# Side-chain swaps in a minibinder against Cystatin-11

The target is Cystatin-11, a cystatin-family protein from placental mammals. Its site combines aromatic and aliphatic side chains from helices, strands and loops with a lysine-rich stretch.

Target sequence: MARPQQGPRLLLAIVGALVALSYQTKKKSFIHVQELPVSDPFVVTTLDFVSKEFNKKSEDKYNFRIVRVLKAVQVLTNHLEYRLNLEMQRTVCPKAERNNCTFQEGELYKKIDCFFSVFAVPWFEKYKILTKNCTDG

Starting binder, 71 residues: GVVFHLGASENLVNIAQKIVKPEPGYSYAVVLLTEEGLEIYYVKSERDARRLVRDLRREYPPAKFVVLRLQ

Computed backbone of the complex, before any changes:
Amino acid sequence: MARPQQGPRLLLAIVGALVALSYQTKKKSFIHVQELPVSDPFVVTTLDFVSKEFNKKSEDKYNFRIVRVLKAVQVLTNHLEYRLNLEMQRTVCPKAERNNCTFQEGELYKKIDCFFSVFAVPWFEKYKILTKNCTDG
Amino acid sequence: GVVFHLGASENLVNIAQKIVKPEPGYSYAVVLLTEEGLEIYYVKSERDARRLVRDLRREYPPAKFVVLRLQ
């Protein structure tokens, strides 16, 4: 007597085929480029990251603050990238301090113009500076 | 329009709505948001979207999702 044990196996094969048909996934490849205002929530968090990371790695005695955002561009692919053109100025505060920092004047005055490209996954608070290029103002 | 989302902020939902384009033959998109970035999966029904989200959550437990109806 032939035993048809095919019922459960056939059902599993049919379900597997239906799931495969239902999961016709397509990985999107595109670039979306948009200039954003400084008030954009992810621009704000990215600027905060850049400020902290710049001063952490700086060899200067004094903390620098961002004084102007000349341009903020979002490049969206399978992640966010922020391209930022910033002006920063040396403050009176030591490198590690961020509170109540007024700007240096006279011989210690320094302004720099910086470009940053930043990899961002803000929904997991993950940021990395990809490119930094600063020139003296 | 947005069908539902899991763990995504309003800003993330808005971003998902801006980047997802219609795909011929598909009525829904599932946007997967991970520590590595985002991915978009196109599916044909809301039921399939919900099943895909369920399966992806098992593979990426901390992931966030936005599910959109395309047209």
């Amino acid at each position: 007597m032939a035993r048809p044990q095919q019922g459960p196996r056939l059902l599993l094969a049919i379900v597997g085929a239906l799931v495969a048909l239902s999961y016709q996934t397509k990985k999107k490849s595109f670039i979306h480029v948009q200039e954003l205002p400084v008030s954009d929530p992810f621009v704000v968090t990215t600027l905060d990251f850049v400020s902290k990371e710049f001063n952490k790695k700086s060899e200067d005695k004094y903390n620098f603050r961002i004084v102007r955002v000349l341009k903020a561009v979002q490049v969206l692919t399978n992640h966010l990238e922020y391209r930022l053109n910033l002006e920063m100025q040396r403050t009176v505060c030591p490198k590690a301090e961020r509170n109540n920092c007024t700007f240096q004047e006279g011989e210690l005055y320094k302004k720099i113009d910086c470009f940053f490209s930043v990899f961002a996954v803000p929904w997991f608070e993950k940021y990395k500076i990809l490119t930094k290029n600063c020139t003296d103002g | 329009g947005v069908v539902f989302h899991l763990g995504a902020s309003e800003n993330l939902v808005n971003i998902a709505q801006k980047i997802v384009k219609p795909e011929p033959g598909y009525s829904y998109a599932v946007v997967l948001l991970t520590e590595e970035g985002l991915e978009i999966y196109y599916v044909k029904s809301e039921r399939d979207a919900r099943r895909l989200v369920r399966d992806l959550r098992r593979e990426y437990p901390p992931a966030k999702f936005v599910v959109l109806r395309l047209q």

At the start, the binder's first helix rests on target F42, L76 and W123, its third strand runs past target T25, K27 and N78, and its second helix meets target Y23. All structures are modeled, and every statement about binding is a prediction from those models, not a measurement.

## E to D at position 36

Binder E36, in a loop, only grazes target N78, H79, F119 and V121. Predicted affinity holds level with the swap, so E36 stays. The aspartate forms a salt bridge with target K126, perhaps too exposed to water to add much.

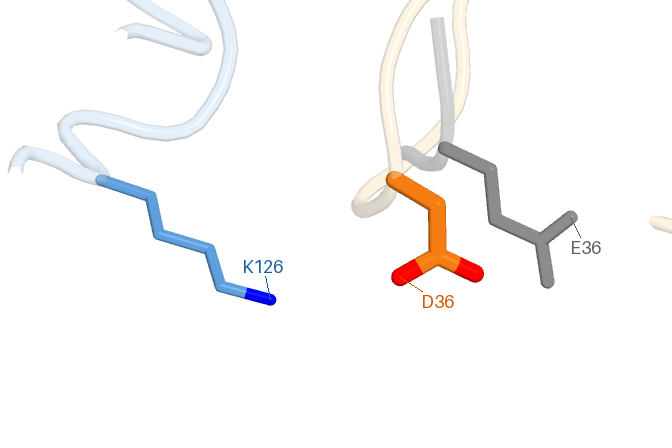
E to D at position 36 beside target K126, with the old side chain gray, the new one orange and target residues blue. Here and below, any dashes link polar atoms that lie close in one sampled model; the description keeps to bonds found in a majority of the models.

## D to N at position 48

In the second helix, binder D48 brushes target S22 and Y23. The design performs about the same in silico and is set aside. Asparagine only skims target Y23, suggesting that this charge matters little.

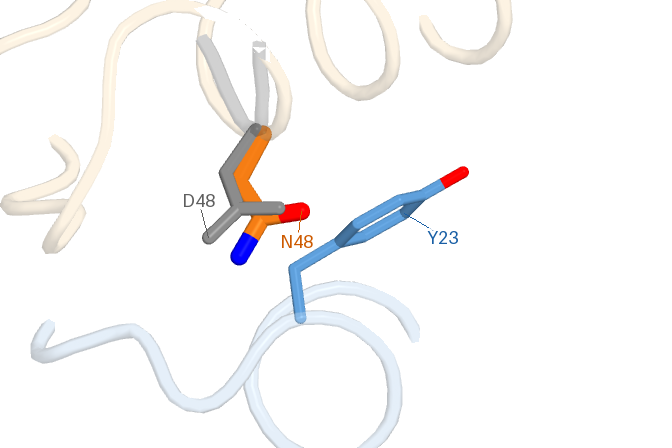
D to N at position 48 near target Y23, with the old binder overlaid on the new pose.

## L to T at position 12

Binder L12, in the first helix, lies against target F42 and W123. This design is predicted to bind far more tightly and becomes the working design.

Threonine keeps target W123 but leaves F42. The backbone of binder G37 gains a hydrogen bond to target W123, and binder L38 reaches target L76 and H79, while binder K64 loses its packing against W123. The smaller side chain may let neighboring segments settle closer.

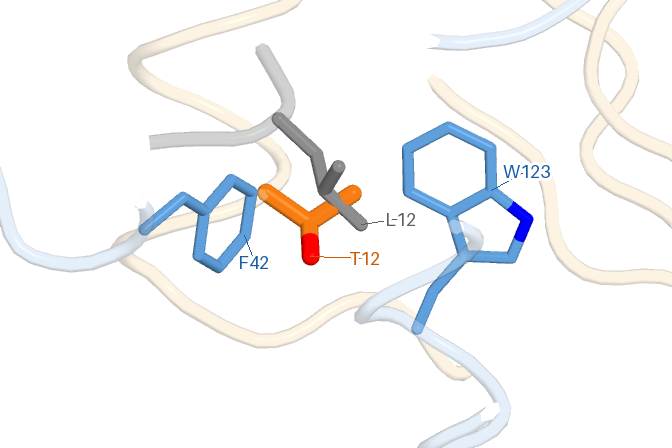
L to T at position 12, with target F42 and W123.

## D to M at position 48 and D to L at position 55

In the working design's second helix, D48 rests on target Y23 and D55 has no lasting partner. Predicted affinity barely moves, and both aspartates stay. Methionine meets target Q24 while leucine finds no steady contact, so the added hydrophobic surface probably remains largely exposed.

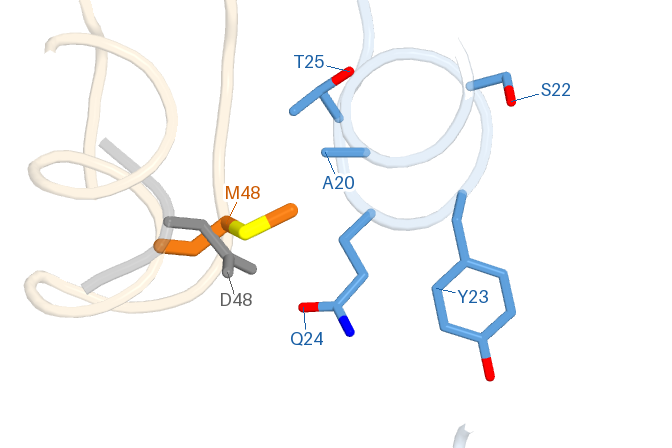
D to M at position 48, with target S22, Y23, Q24 and T25.

## K to R at position 21 and E to F at position 23

Binder loop residue K21 grazes target H32, while E23 forms salt bridges with target K26 and K28. The pair makes no clear difference in silico and is dropped. Arginine lies against target F30, and phenylalanine against T25 and K26. This packing may merely offset the lost salt bridges and neighboring contacts.

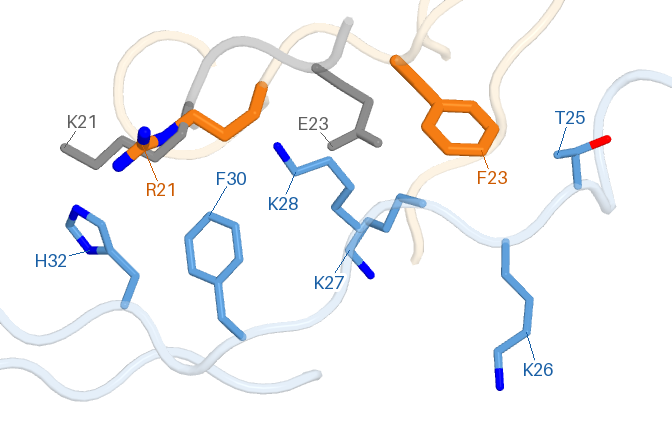
K to R at position 21 and E to F at position 23, with target T25 through K28, F30 and H32.

## P to R at position 62

Binder P62 sits in a loop at the edge of target F124. Expected binding is similar, so proline stays. Arginine hardly reaches F124 either, which suggests a peripheral position.

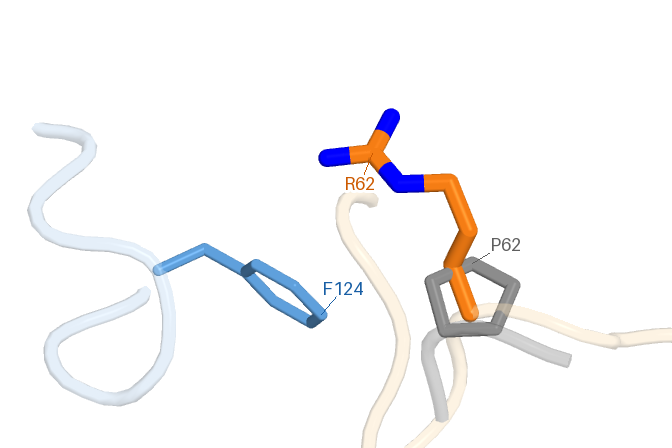
P to R at position 62, beside target F124.

## E to W at position 23

Binder E23 pairs its charge with target K26 and K28. The design ties with the working design in silico and is not kept. Tryptophan leans on target K28, plausibly trading charge pairing for comparable packing along the lysine's carbon chain.

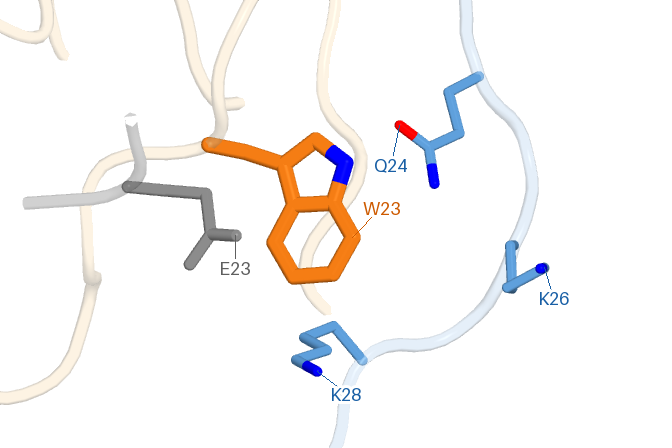
E to W at position 23, with target Q24, K26 and K28.

## K to E at position 21 and K to P at position 44

Both binder lysines lie in loops: K21 skims target H32, and K44 touches and hydrogen-bonds to target Q24. Predicted affinity rises, and both swaps carry forward.

Glutamate has no steady partner, and proline stays against Q24 without the hydrogen bond. Binder K18 now touches target H32 and hydrogen-bonds to Q34 and Q74. Less positive charge may suit the target's lysine-rich stretch, but this design cannot separate the two swaps.

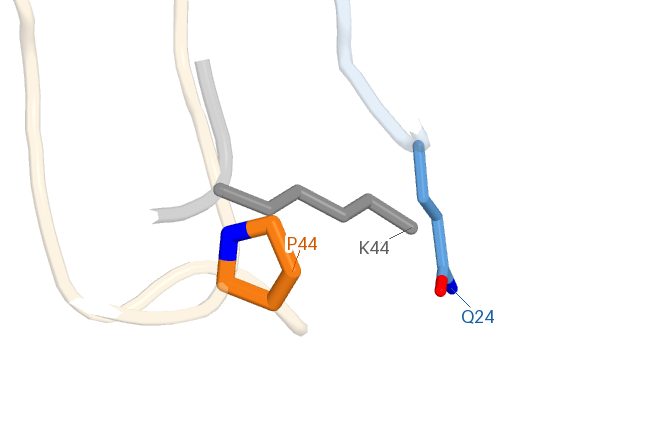
K to P at position 44, beside target Q24.

## I to F at position 15

Binder I15, in the first helix, contacts target F42. The swap outperforms the working design in silico and is adopted.

Phenylalanine spans target F42, L80 and W123, probably filling hydrophobic space that isoleucine cannot reach. Binder L38 is back against target L76 and H79, and binder I40 forms a backbone hydrogen bond with target K28, although binder N11 and K18 give up some contacts.

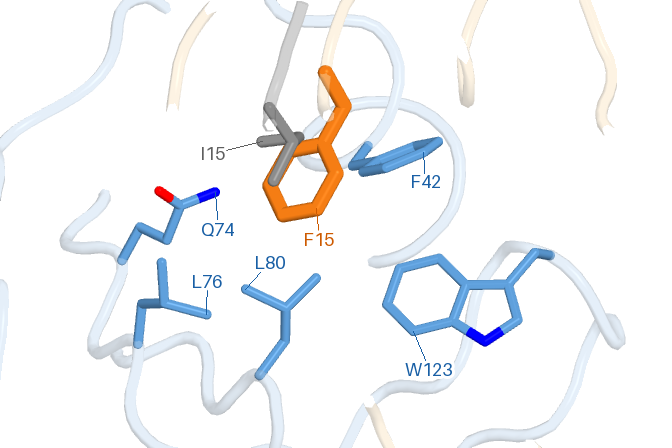
I to F at position 15, with target F42, Q74, L76, L80 and W123.

## I to Y at position 19 and D to M at position 48

Binder I19, in the first helix, rests on target L76, while D48 brushes target S22 and Y23. Predicted binding is essentially unchanged, and neither swap is kept. Tyrosine holds L76, adds target H32 and hydrogen-bonds to Q34 and Q74; methionine only grazes Y23. Lost packing at binder L38 and the lost I40 backbone bond may cancel those gains.

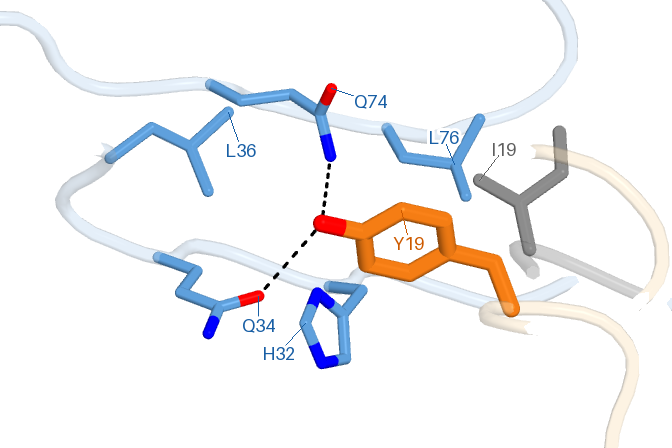
I to Y at position 19, with target H32, Q34, Q74 and L76.

## L to W at position 38

In the third strand, binder L38 sits against target L76, N78, H79 and W123, with a backbone hydrogen bond to N78. The design is expected to be a weaker binder, so leucine stays.

Tryptophan keeps those contacts and adds target T77 and L80. However, binder I19 leaves target L76, and binder I40 loses its bond to target K28. The bulky ring likely pushes its neighbors out of place.

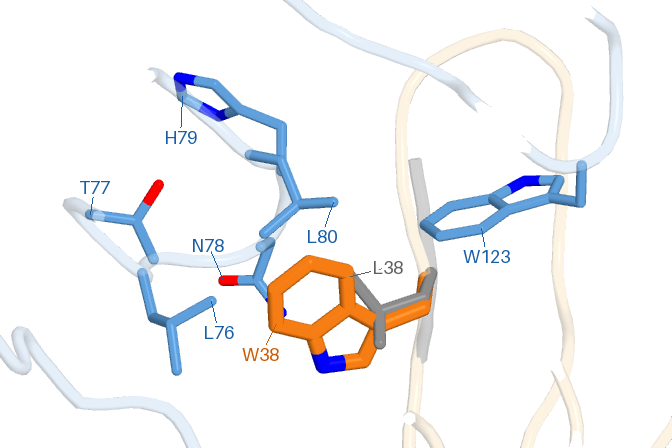
L to W at position 38, with target L76 through L80 and W123, and the old binder overlaid on the new pose.

## A to S at position 63

Binder loop residue A63 makes glancing contact with target F124. Predicted affinity is flat, and alanine remains. Serine is just as marginal, its hydroxyl apparently finding no target partner.

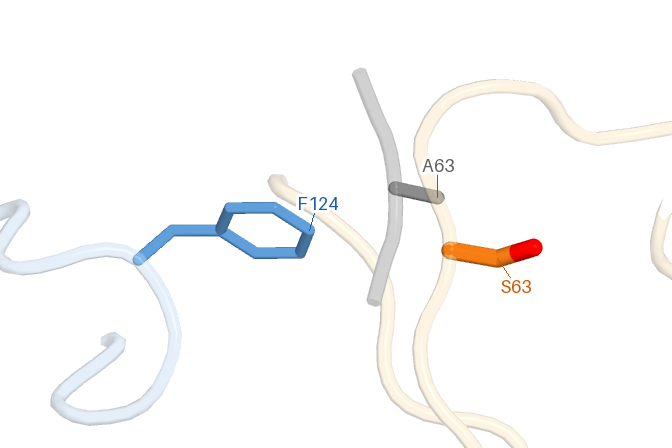
A to S at position 63, beside target F124.

## E to D at position 21

In the current working design, E21 forms a salt bridge with target K28. The swap is neutral in silico, so glutamate stays. The shorter aspartate has no steady contact, suggesting that this particular bridge is dispensable.

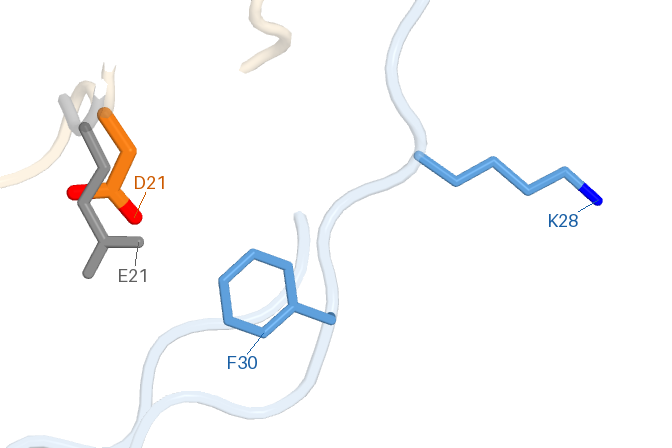
E to D at position 21, with target K28 and F30.

## P to K at position 44

Binder P44 now lies against target S22. Restoring lysine leaves predicted affinity about where it is, and proline is retained. Lysine contacts target Q24 instead. The tie hints that the earlier paired gain owes more to position 21, though the background now includes F15.

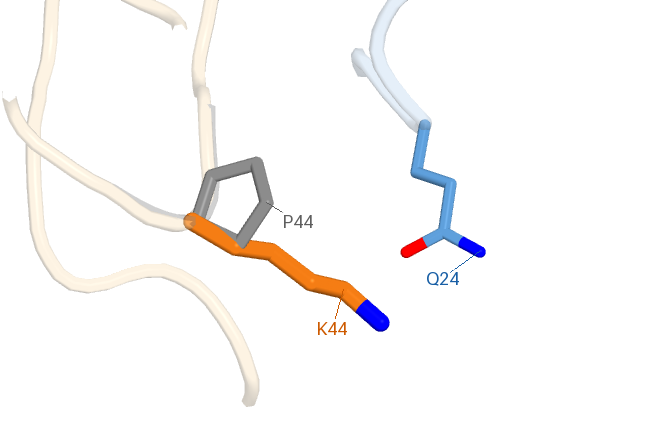
P to K at position 44 near target Q24, with the old binder overlaid on the new pose.

## L to M at position 52

Binder L52, in the second helix, just reaches target T25. The design is predicted to bind about as tightly and is set aside. Methionine settles against target Y23 and T25, but the contacts do not explain why this brings no gain.

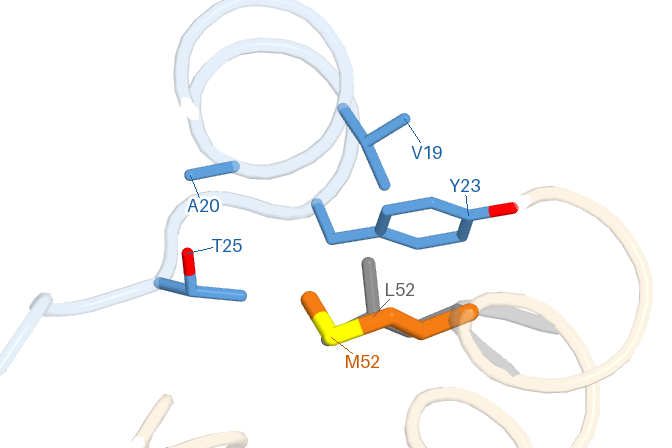
L to M at position 52 near target Y23 and T25, with the old binder overlaid on the new pose.

## E to D at position 23

Binder E23 touches target K26 and forms a salt bridge with it. Little changes in silico, so glutamate remains. Aspartate loses steady contact, which, together with the aromatic swaps here, implies that the bridge contributes little.

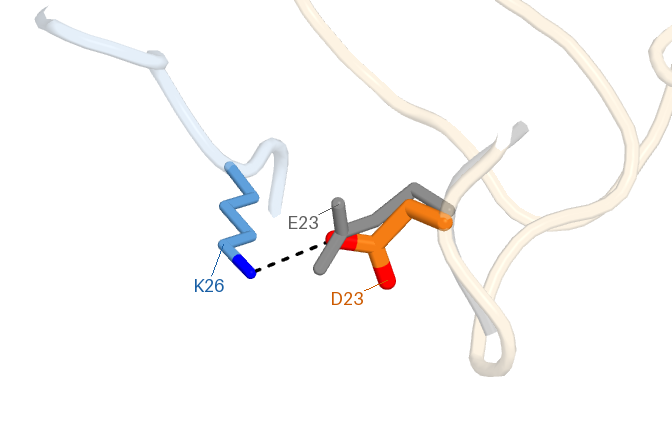
E to D at position 23, beside target K26.

## E to R at position 35 and I to R at position 40

Binder loop residue E35 rests on target F124, and I40, in the third strand, pairs backbones with target K28. Predicted affinity is comparable, and neither swap carries forward. R35 keeps F124 and adds a backbone hydrogen bond to target K126, while R40 loses the strand pairing. The effects may cancel.

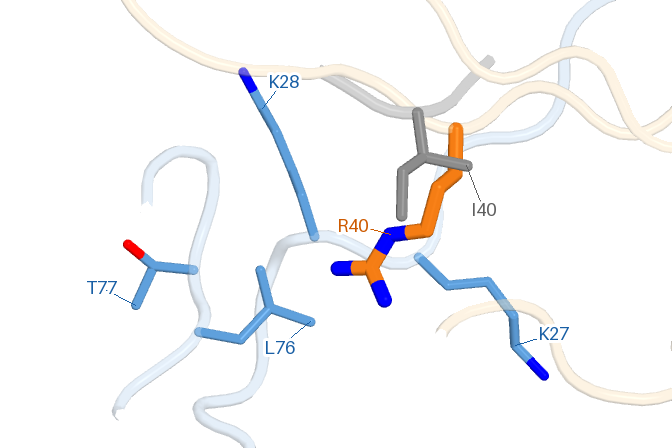
I to R at position 40, with target K27, K28, L76 and T77.

## The best design and what the predictions favor

The best design carries T12, F15, E21 and P44. It is predicted to bind far more tightly than the start, with a confidently modeled interface.

Final sequence: GVVFHLGASENTVNFAQKIVEPEPGYSYAVVLLTEEGLEIYYVPSERDARRLVRDLRREYPPAKFVVLRLQ

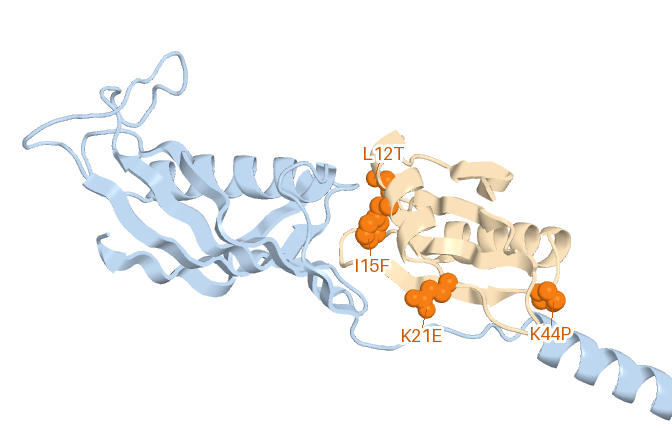
The whole final complex, with the target pale blue, the binder pale orange and side chains that differ from the start as orange spheres.

The predictions favor a close fit around target F42, L76, L80 and W123. On the binder, that means a small threonine at 12, an aromatic phenylalanine at 15 and a medium-sized leucine at 38, supported by I19 and L33. Binder L38, I40 and Y42 hold the third strand through backbone hydrogen bonds to target N78, K28 and K26, respectively.

Near the target's lysines, the predictions favor binder E21 and P44 together over a pair of lysines, with the acidic residue the likelier contributor. The swaps tried at binder positions 23, 36, 48, 52, 62 and 63 leave predicted affinity about level, even when they add a salt bridge or packing. What the models disfavor is excess bulk at the center, as with leucine at 12 or tryptophan at 38, where a side chain touches more of the target but appears to cost its neighbors their fit.